# Designing a binder for a DUF4352 domain-containing protein

The target was a DUF4352 domain-containing protein from Burkholderiales, possibly represented here by a single domain.

Target sequence: MALAGLLMVAAPWVVWAQTNPAAAAEQSSSEQGVTVKVSAKSIGVAGSPWEFAVVLDTHSADLSDDLVQSATLTTDDGRTFKPTGWVGAPPGGHHREGVLAFDVPAPRPAAVELRIHRPGESAPRSFRWQL

Starting minibinder: GPPPLTPEERRRRRHRRILRRLQRAFARIYRRYRGDPERLYEELYRLRARLDRFLDENDVDPFEDPETAEMIHQLYRALNYYFYLYAREQRRRQ

Here is the predicted structure of the unmutated complex.
């Protein structure tokens, strides 16, 4: 019955799965035993925060990232922005999911790049969108 | 009688047994502390640490077995969903 309890609390989790379509906007980076997947939940919209769904998954590492510190959003005209917050799993473990939020870049850029510099990696992981 | 289990089969059964215990612990913790969000967070954080330790201490990658991998993924999804809800509420109160 314990497994049924876990599945029965899945109503909010079913909504989560329905609002995160993996195929449409997801980008993936698999390096050094860690996979990072990013989807743009809302970008290019005035008056609302720009949000990115981020998943980190590993079989062998500890996901210790402080994502507010390690992530940067860069625009095509060279501006850089830091996340205003991370709403998701705390540092640690083998699987983390959450949302990075940014204030709306103004003026609106033509393209953005999300860079995530994982601890111990020499270069950031890069994910790009045209607007 | 039936042939004895191979070492690999014994290991897989042990892994699944441990994961089922962790799943049941999730359900108990959730039921017991659902009215106390901060305590529920603390207890689920400790449960994630137990799952992490299980994965760290294995001689063989438990992800190689599809049933075991799915049990692990389901448990992380449940934990991460609560961590998301908790973090969302903390941000709203700020």
């Amino acid at each position: 019955m314990a497994l049924a309890g876990l599945l029965m609390v899945a109503a909010p989790w079913v909504v989560w799965a329905q609002t995160n379509p993996a195929a449409a906007a997801e980008q993936s980076s698999s390096e050094q035993g860690v996979t990072v997947k990013v989807s743009a939940k809302s970008i290019g919209v005035a008056g609302s925060p720009w949000e990115f769904a981020v998943v980190l998954d590993t079989h062998s590492a500890d996901l210790s990232d402080d994502l507010v510190q390690s992530a940067t959003l860069t625009t095509d005209d060279g501006r850089t922005f830091k996340p205003t917050g991370w709403v998701g799993a705390p540092p640690g473990g083998h699987h983390r999911e959450g949302v990075l939020a940014f204030d709306v870049p103004a003026p609106r850029p033509a393209a953005v790049e999300l860079r995530i510099h994982r601890p111990g990696e020499s270069a950031p992981r890069s994910f790009r969108w045209q607007l | 009688g039936p042939p004895p289990l191979t070492p690999e089969e014994r290991r897989r059964r042990r892994h699944r047994r441990i994961l089922r215990r962790l799943q049941r612990a999730f359900a108990r913790i959730y039921r017991r502390y659902r009215g106390d969000p901060e305590r529920l967070y603390e207890e689920l954080y400790r449960l994630r640490a137990r799952l992490d330790r299980f994965l760290d201490e294995n001689d063989v990658d438990p992800f190689e077995d599809p049933e075991t991998a799915e049990m692990i993924h389901q448990l992380y999804r449940a934990l991460n969903y609560y961590f998301y809800l908790y973090a969302r509420e903390q941000r709203r109160r700020q």

Nothing was measured in the laboratory: all structures and effects on binding are computed predictions.

## 1. A49R

The first candidate replaced A49, in the binder's second helix, with arginine. The alanine had no stable contact with the target.

Our model suggested that A49R severely hindered recognition, and the starting design remained the reference. The candidate could not be placed on the target with confidence. A long, charged side chain may have disturbed nearby packing, but no lost contact accounted for the result.

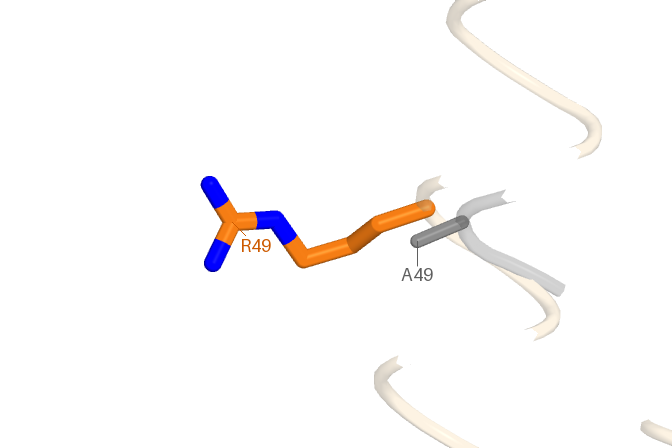
A49R, with no target residue near enough to draw; in the close-ups, the old side chain is gray, the new one orange and target residues blue. These views use one predicted model apiece and draw its polar contacts as dashes; a bond that most other predictions lack is treated as absent in the text.

## 2. R77Y

R77, in the binder's third helix, only grazed E97 on a target strand. This mutation exchanged it for tyrosine.

With R77Y, the binder was predicted to bind far less avidly, and the reference stood. Again no reliable binding mode emerged. Arginine may have offered a charge complementary to the glutamate, which needs no close packing, or the rigid ring may have fitted poorly.

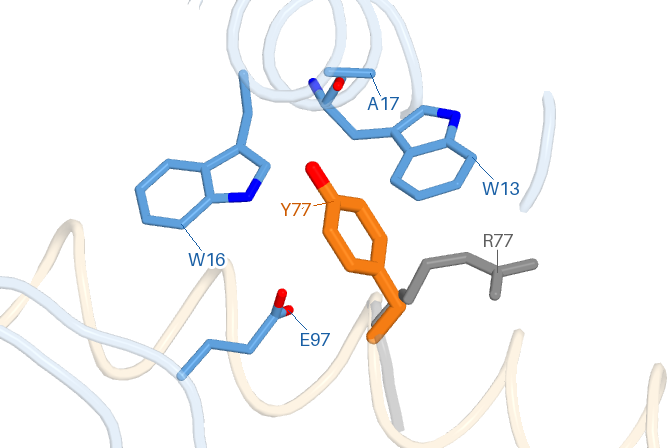
R77Y laid onto the earlier design's pose, with target W13, W16, A17 and E97.

## 3. A87Y

Further along the third helix, the binder's A87 rested against the target's strand residue V87. This candidate put tyrosine in its place.

As long as A87Y was included, the binder was expected to fall far short of the reference, so the mutation was dropped. The model found no trustworthy pose. The polar hydroxyl may have been awkward beside a nonpolar surface, although no contacts were available to confirm this.

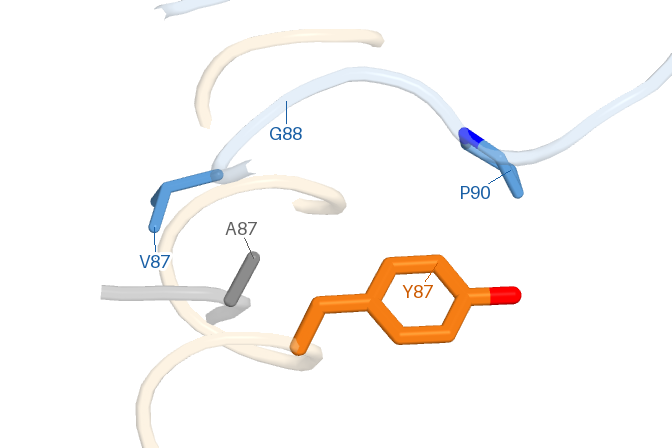
A87Y with target V87, G88 and P90.

## 4. L55A

The binder's L55, in the second helix, packed against H94 in a target loop. It was shortened to alanine.

The model suggested that L55A hindered recognition, and the reference was kept. The alanine scarcely reached H94, and the binder shifted. Its P62 and A69 now met target H59, and its H73 formed a hydrogen bond with target D57. However, binder F26 left target L6, and hydrogen bonds were lost from binder R48 to the target's P90 backbone and from binder D56 to target H94. The leucine's bulk probably helped to seat the helix against the loop.

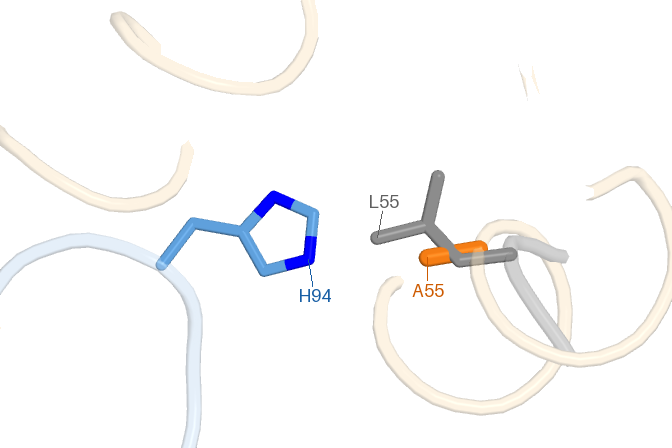
L55A with target H94, the old binder laid onto the new pose.

## 5. D52T

D52, a turn earlier in the same binder helix, lay against target G93 and formed a hydrogen bond with target H94. This candidate substituted threonine.

With D52T, the binder was predicted to bind more avidly, and the candidate became the reference. T52 still packed on G93 but gave up the hydrogen bond, and binder Y76 also lost one to H94. Meanwhile, binder R48 gained packing on target P90, though it came near the like-charged target R96, and binder R91 gained a hydrogen bond to the backbone of target T84. A neutral side chain may have been easier to bury against glycine than a carboxylate, which is costly to strip of water.

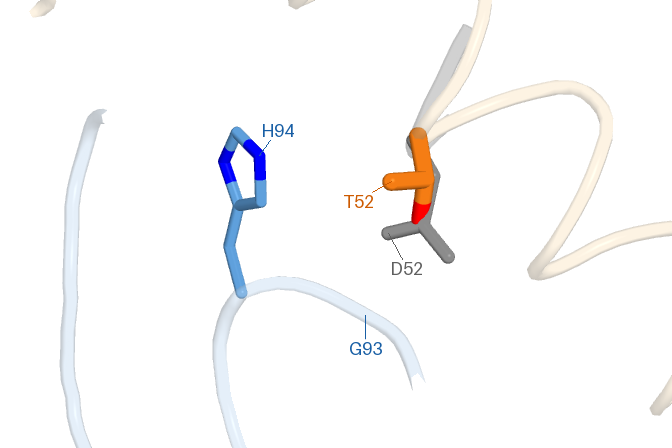
D52T with target G93 and H94.

## 6. Y81F

In the reference, Y81 of the binder's third helix packed on V9 in a helical part of the target. Mutation to phenylalanine removed only its hydroxyl.

With Y81F included, the binder was expected to outbind the reference, and this candidate, carrying both D52T and Y81F, took its place. F81 kept the contact with V9 and added one with target P12. Valine and proline offer hydrocarbon surfaces, which plausibly suited a wholly nonpolar ring.

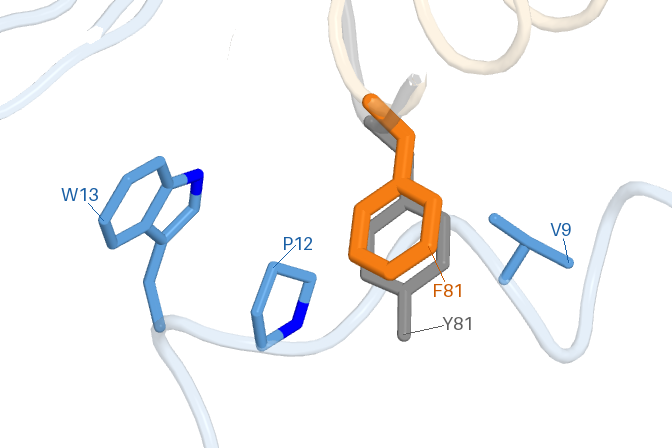
Y81F with target V9, P12 and W13.

## 7. N80D

The binder's N80, also in the third helix, formed a hydrogen bond with the backbone of target H95. Aspartate offered a similar shape with a negative charge.

Our model suggested that N80D greatly impaired recognition, and it was not adopted. D80 instead packed on target A89 and bonded to the backbone of target E97. Binder R48 acquired a bond to the H95 backbone but lost those to the backbones of target P90 and P91, while binder F26 left target L6. An amide can donate hydrogen bonds and a carboxylate cannot, which may have forced this rearrangement.

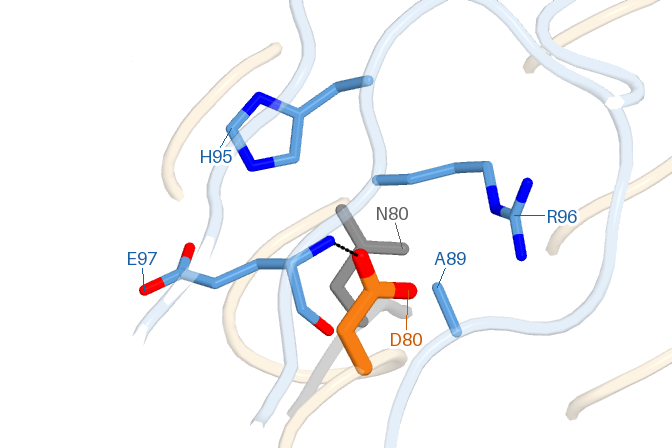
N80D with target A89, H95, R96 and E97.

## 8. F83Y

F83, in the binder's third helix, packed against A89 and P90 of the target loop. Tyrosine added a hydroxyl to its ring.

With F83Y, the predicted binding was much less avid, so the reference stayed. Y83 touched the same residues, and the contacts therefore did not explain the decline. One possibility was that the hydroxyl lacked room or a hydrogen-bonding partner in this nonpolar setting.

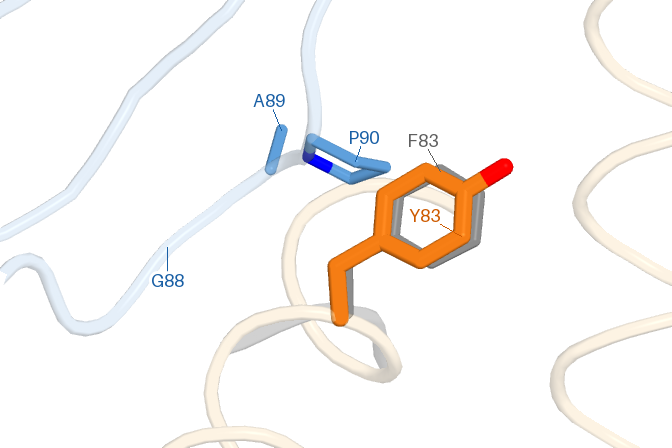
F83Y with target G88, A89 and P90.

## 9. Y76T

Y76 of the binder's third helix packed on target H94 and H95 and formed a hydrogen bond with the H94 backbone. It was changed to threonine.

A binder that included Y76T was expected to underperform the reference by a wide margin, and the tyrosine was retained. T76 held no lasting contact with the target, and the pose moved. Binder F26 parted from target L6, and binder R48 from target P90 and R96. Threonine has a hydroxyl too, but apparently lacked the reach and broad face needed to engage the histidines.

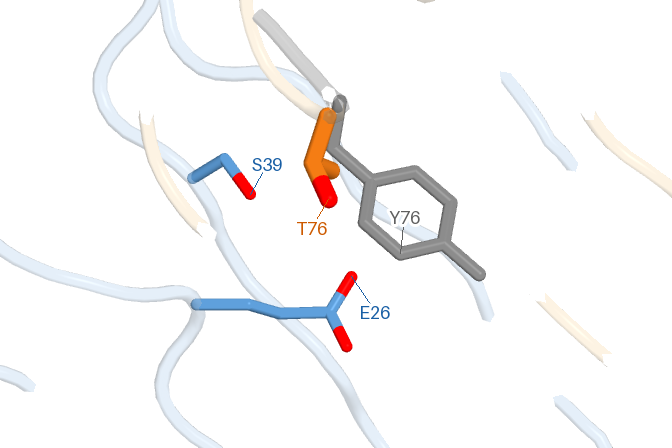
Y76T with target E26 and S39, the old binder laid onto the new pose.

## 10. A87E

This candidate returned to the binder's A87, still packed on target V87, and introduced glutamate.

The model suggested that A87E strongly hindered recognition, leaving the reference unchanged. No dependable pose was obtained. A charge beside the valine would probably have been costly to bury, in keeping with the idea that this site disfavored polar tips.

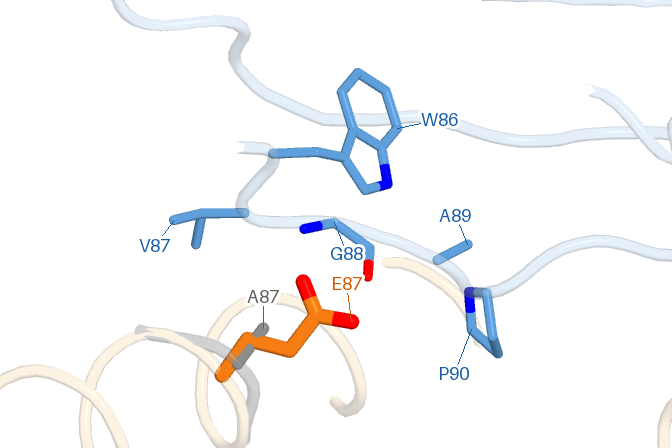
A87E laid onto the earlier design's pose, with target W86, V87, G88, A89 and P90.

## 11. A87F

The same binder alanine, with its contact to target V87, was next replaced by phenylalanine.

With A87F, the binder was predicted to bind about as before, and the reference kept its alanine. F87 packed on both V87 and target P90, and binder Y41 also met P90, without evident benefit. Since a ring could fit, bulk alone was unlikely to explain the tyrosine result. The hydroxyl was a likelier cause, although A87Y had been tested before D52T and Y81F were present.

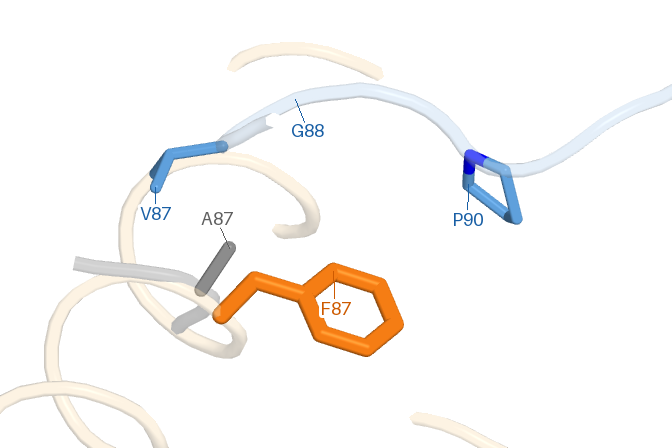
A87F with target V87, G88 and P90.

## 12. F26H

F26, in the binder's first helix, packed on the target's helical residue L6. Histidine supplied a smaller, more polar ring.

With F26H included, the binder was expected to track the reference closely, and the mutation was not carried forward. H26 made no persistent target contact, and binder Y84 lost its packing on target W13. The F26 contact thus seemed dispensable, and its loss in earlier candidates was probably not the main cause of their decline.

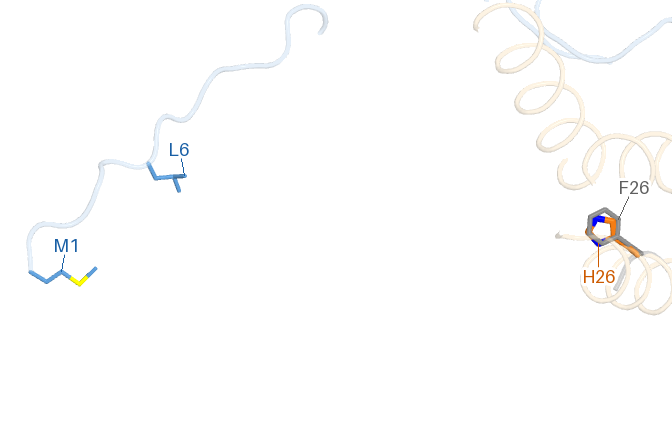
F26H with target M1 and L6.

## 13. I72M

The binder's I72, in the third helix, only brushed target H95. It was exchanged for the more flexible methionine.

Our model suggested that I72M had little effect on recognition, and the reference remained. M72 was in equally slight contact with H95. At this margin of the interface, either hydrophobic side chain appeared to serve.

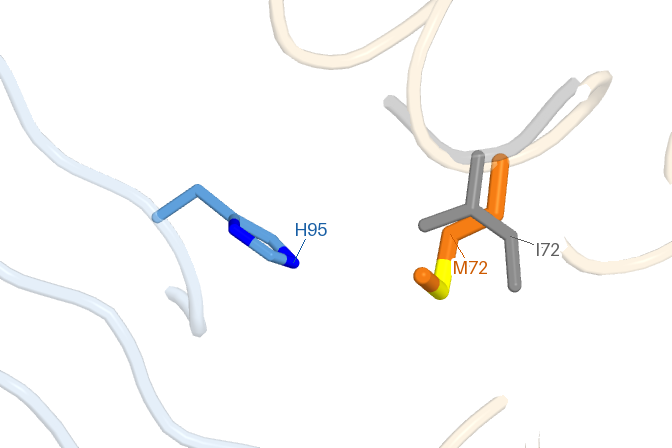
I72M with target H95.

## 14. R88K

R88, late in the binder's third helix, packed on target V87. Lysine preserved its positive charge.

With R88K, the predicted binding was essentially unchanged, and the arginine stayed. K88 made only glancing contact with V87, which implied that close packing from this position contributed little.

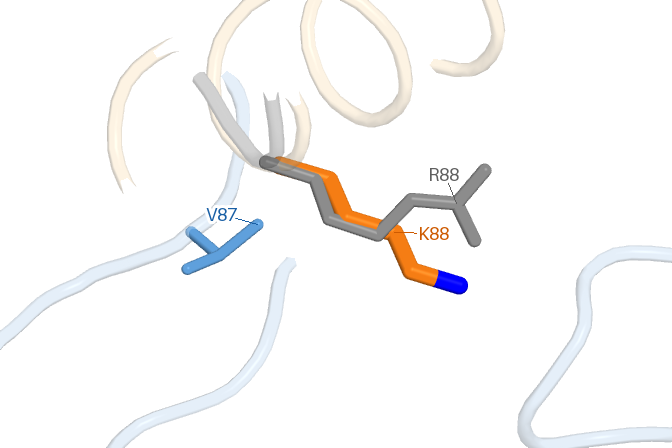
R88K with target V87.

## 15. F83M

This candidate replaced the binder's F83, the ring against target A89 and P90, with methionine.

As long as F83M was present, the binder was expected to lag far behind the reference, and the mutation was discarded. The candidate had no convincing placement on the target. Together with F83Y, this suggested a need for a flat, rigid, nonpolar ring, since aromatic faces pack well on proline and hydrophobicity alone did not suffice.

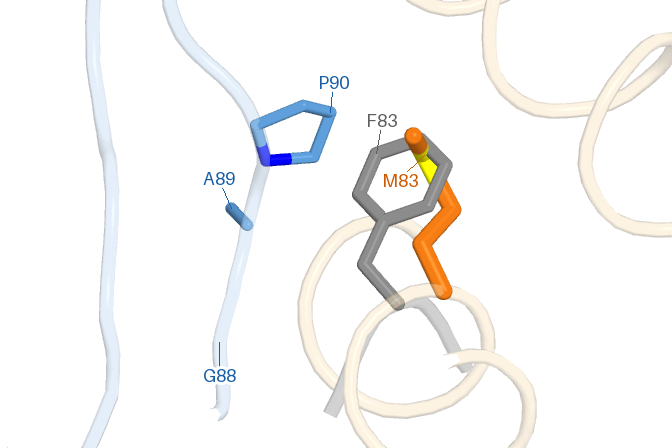
F83M laid onto the earlier design's pose, with target G88, A89 and P90.

## 16. A87W

Here the binder's A87, in contact with target V87, became tryptophan.

The model suggested that A87W left recognition much the same, and the reference was retained. W87 only skimmed target V87 and G88. Binder N80 gained packing on target A89, and binder Y84 on G88. Binder R48 moved away from target R96, and binder R91 lost a hydrogen bond to target T84. The position seemed to tolerate large, mostly nonpolar side chains without rewarding them.

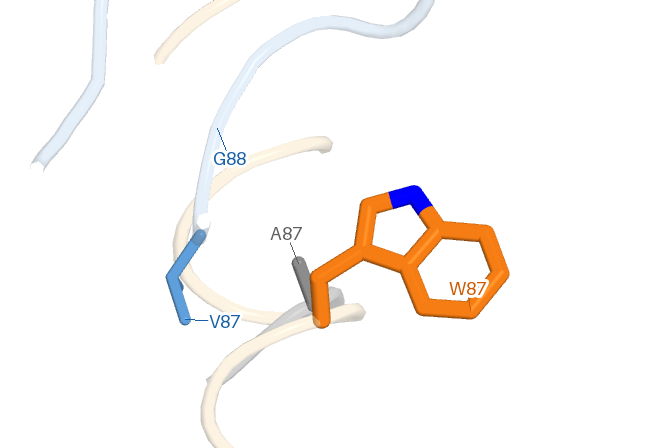
A87W with target V87 and G88.

## The resulting design

The best design overall was candidate 6, carrying D52T and Y81F. It was predicted to bind far better than the starting design, with a confidently modelled interface.

Final sequence: GPPPLTPEERRRRRHRRILRRLQRAFARIYRRYRGDPERLYEELYRLRARLTRFLDENDVDPFEDPETAEMIHQLYRALNFYFYLYAREQRRRQ

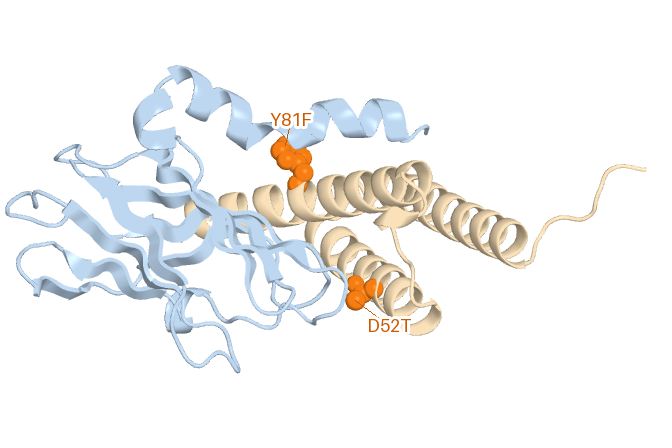
The whole final complex, with the target pale blue, the binder pale orange and the side chains that differ from the start as orange spheres.

## What the target wanted from a binder

The predictions favored a close fit around the target's A89 to H95 segment. On the binder, this called for phenylalanine at 83 against the alanine and proline, tyrosine at 76 against the histidines, and leucine at 55 beside target H94. It also called for a neutral amide at 80 to bond with the backbone, and threonine over aspartate at 52. Binder R48 and D56 supplied further hydrogen bonds to this segment, though neither was mutated. Against the target's helical V9 and P12, the model preferred phenylalanine to tyrosine at binder position 81.

Binder positions 26, 72 and 88 tolerated the substitutions tried, and 87 accepted alanine, phenylalanine or tryptophan. The predictions argued against tyrosine or glutamate at 87, tyrosine or methionine at 83, aspartate at 80, and shortening 55 or 76. They also disfavored A49R and R77Y, a reminder that a residue with little direct contact was not necessarily free to change.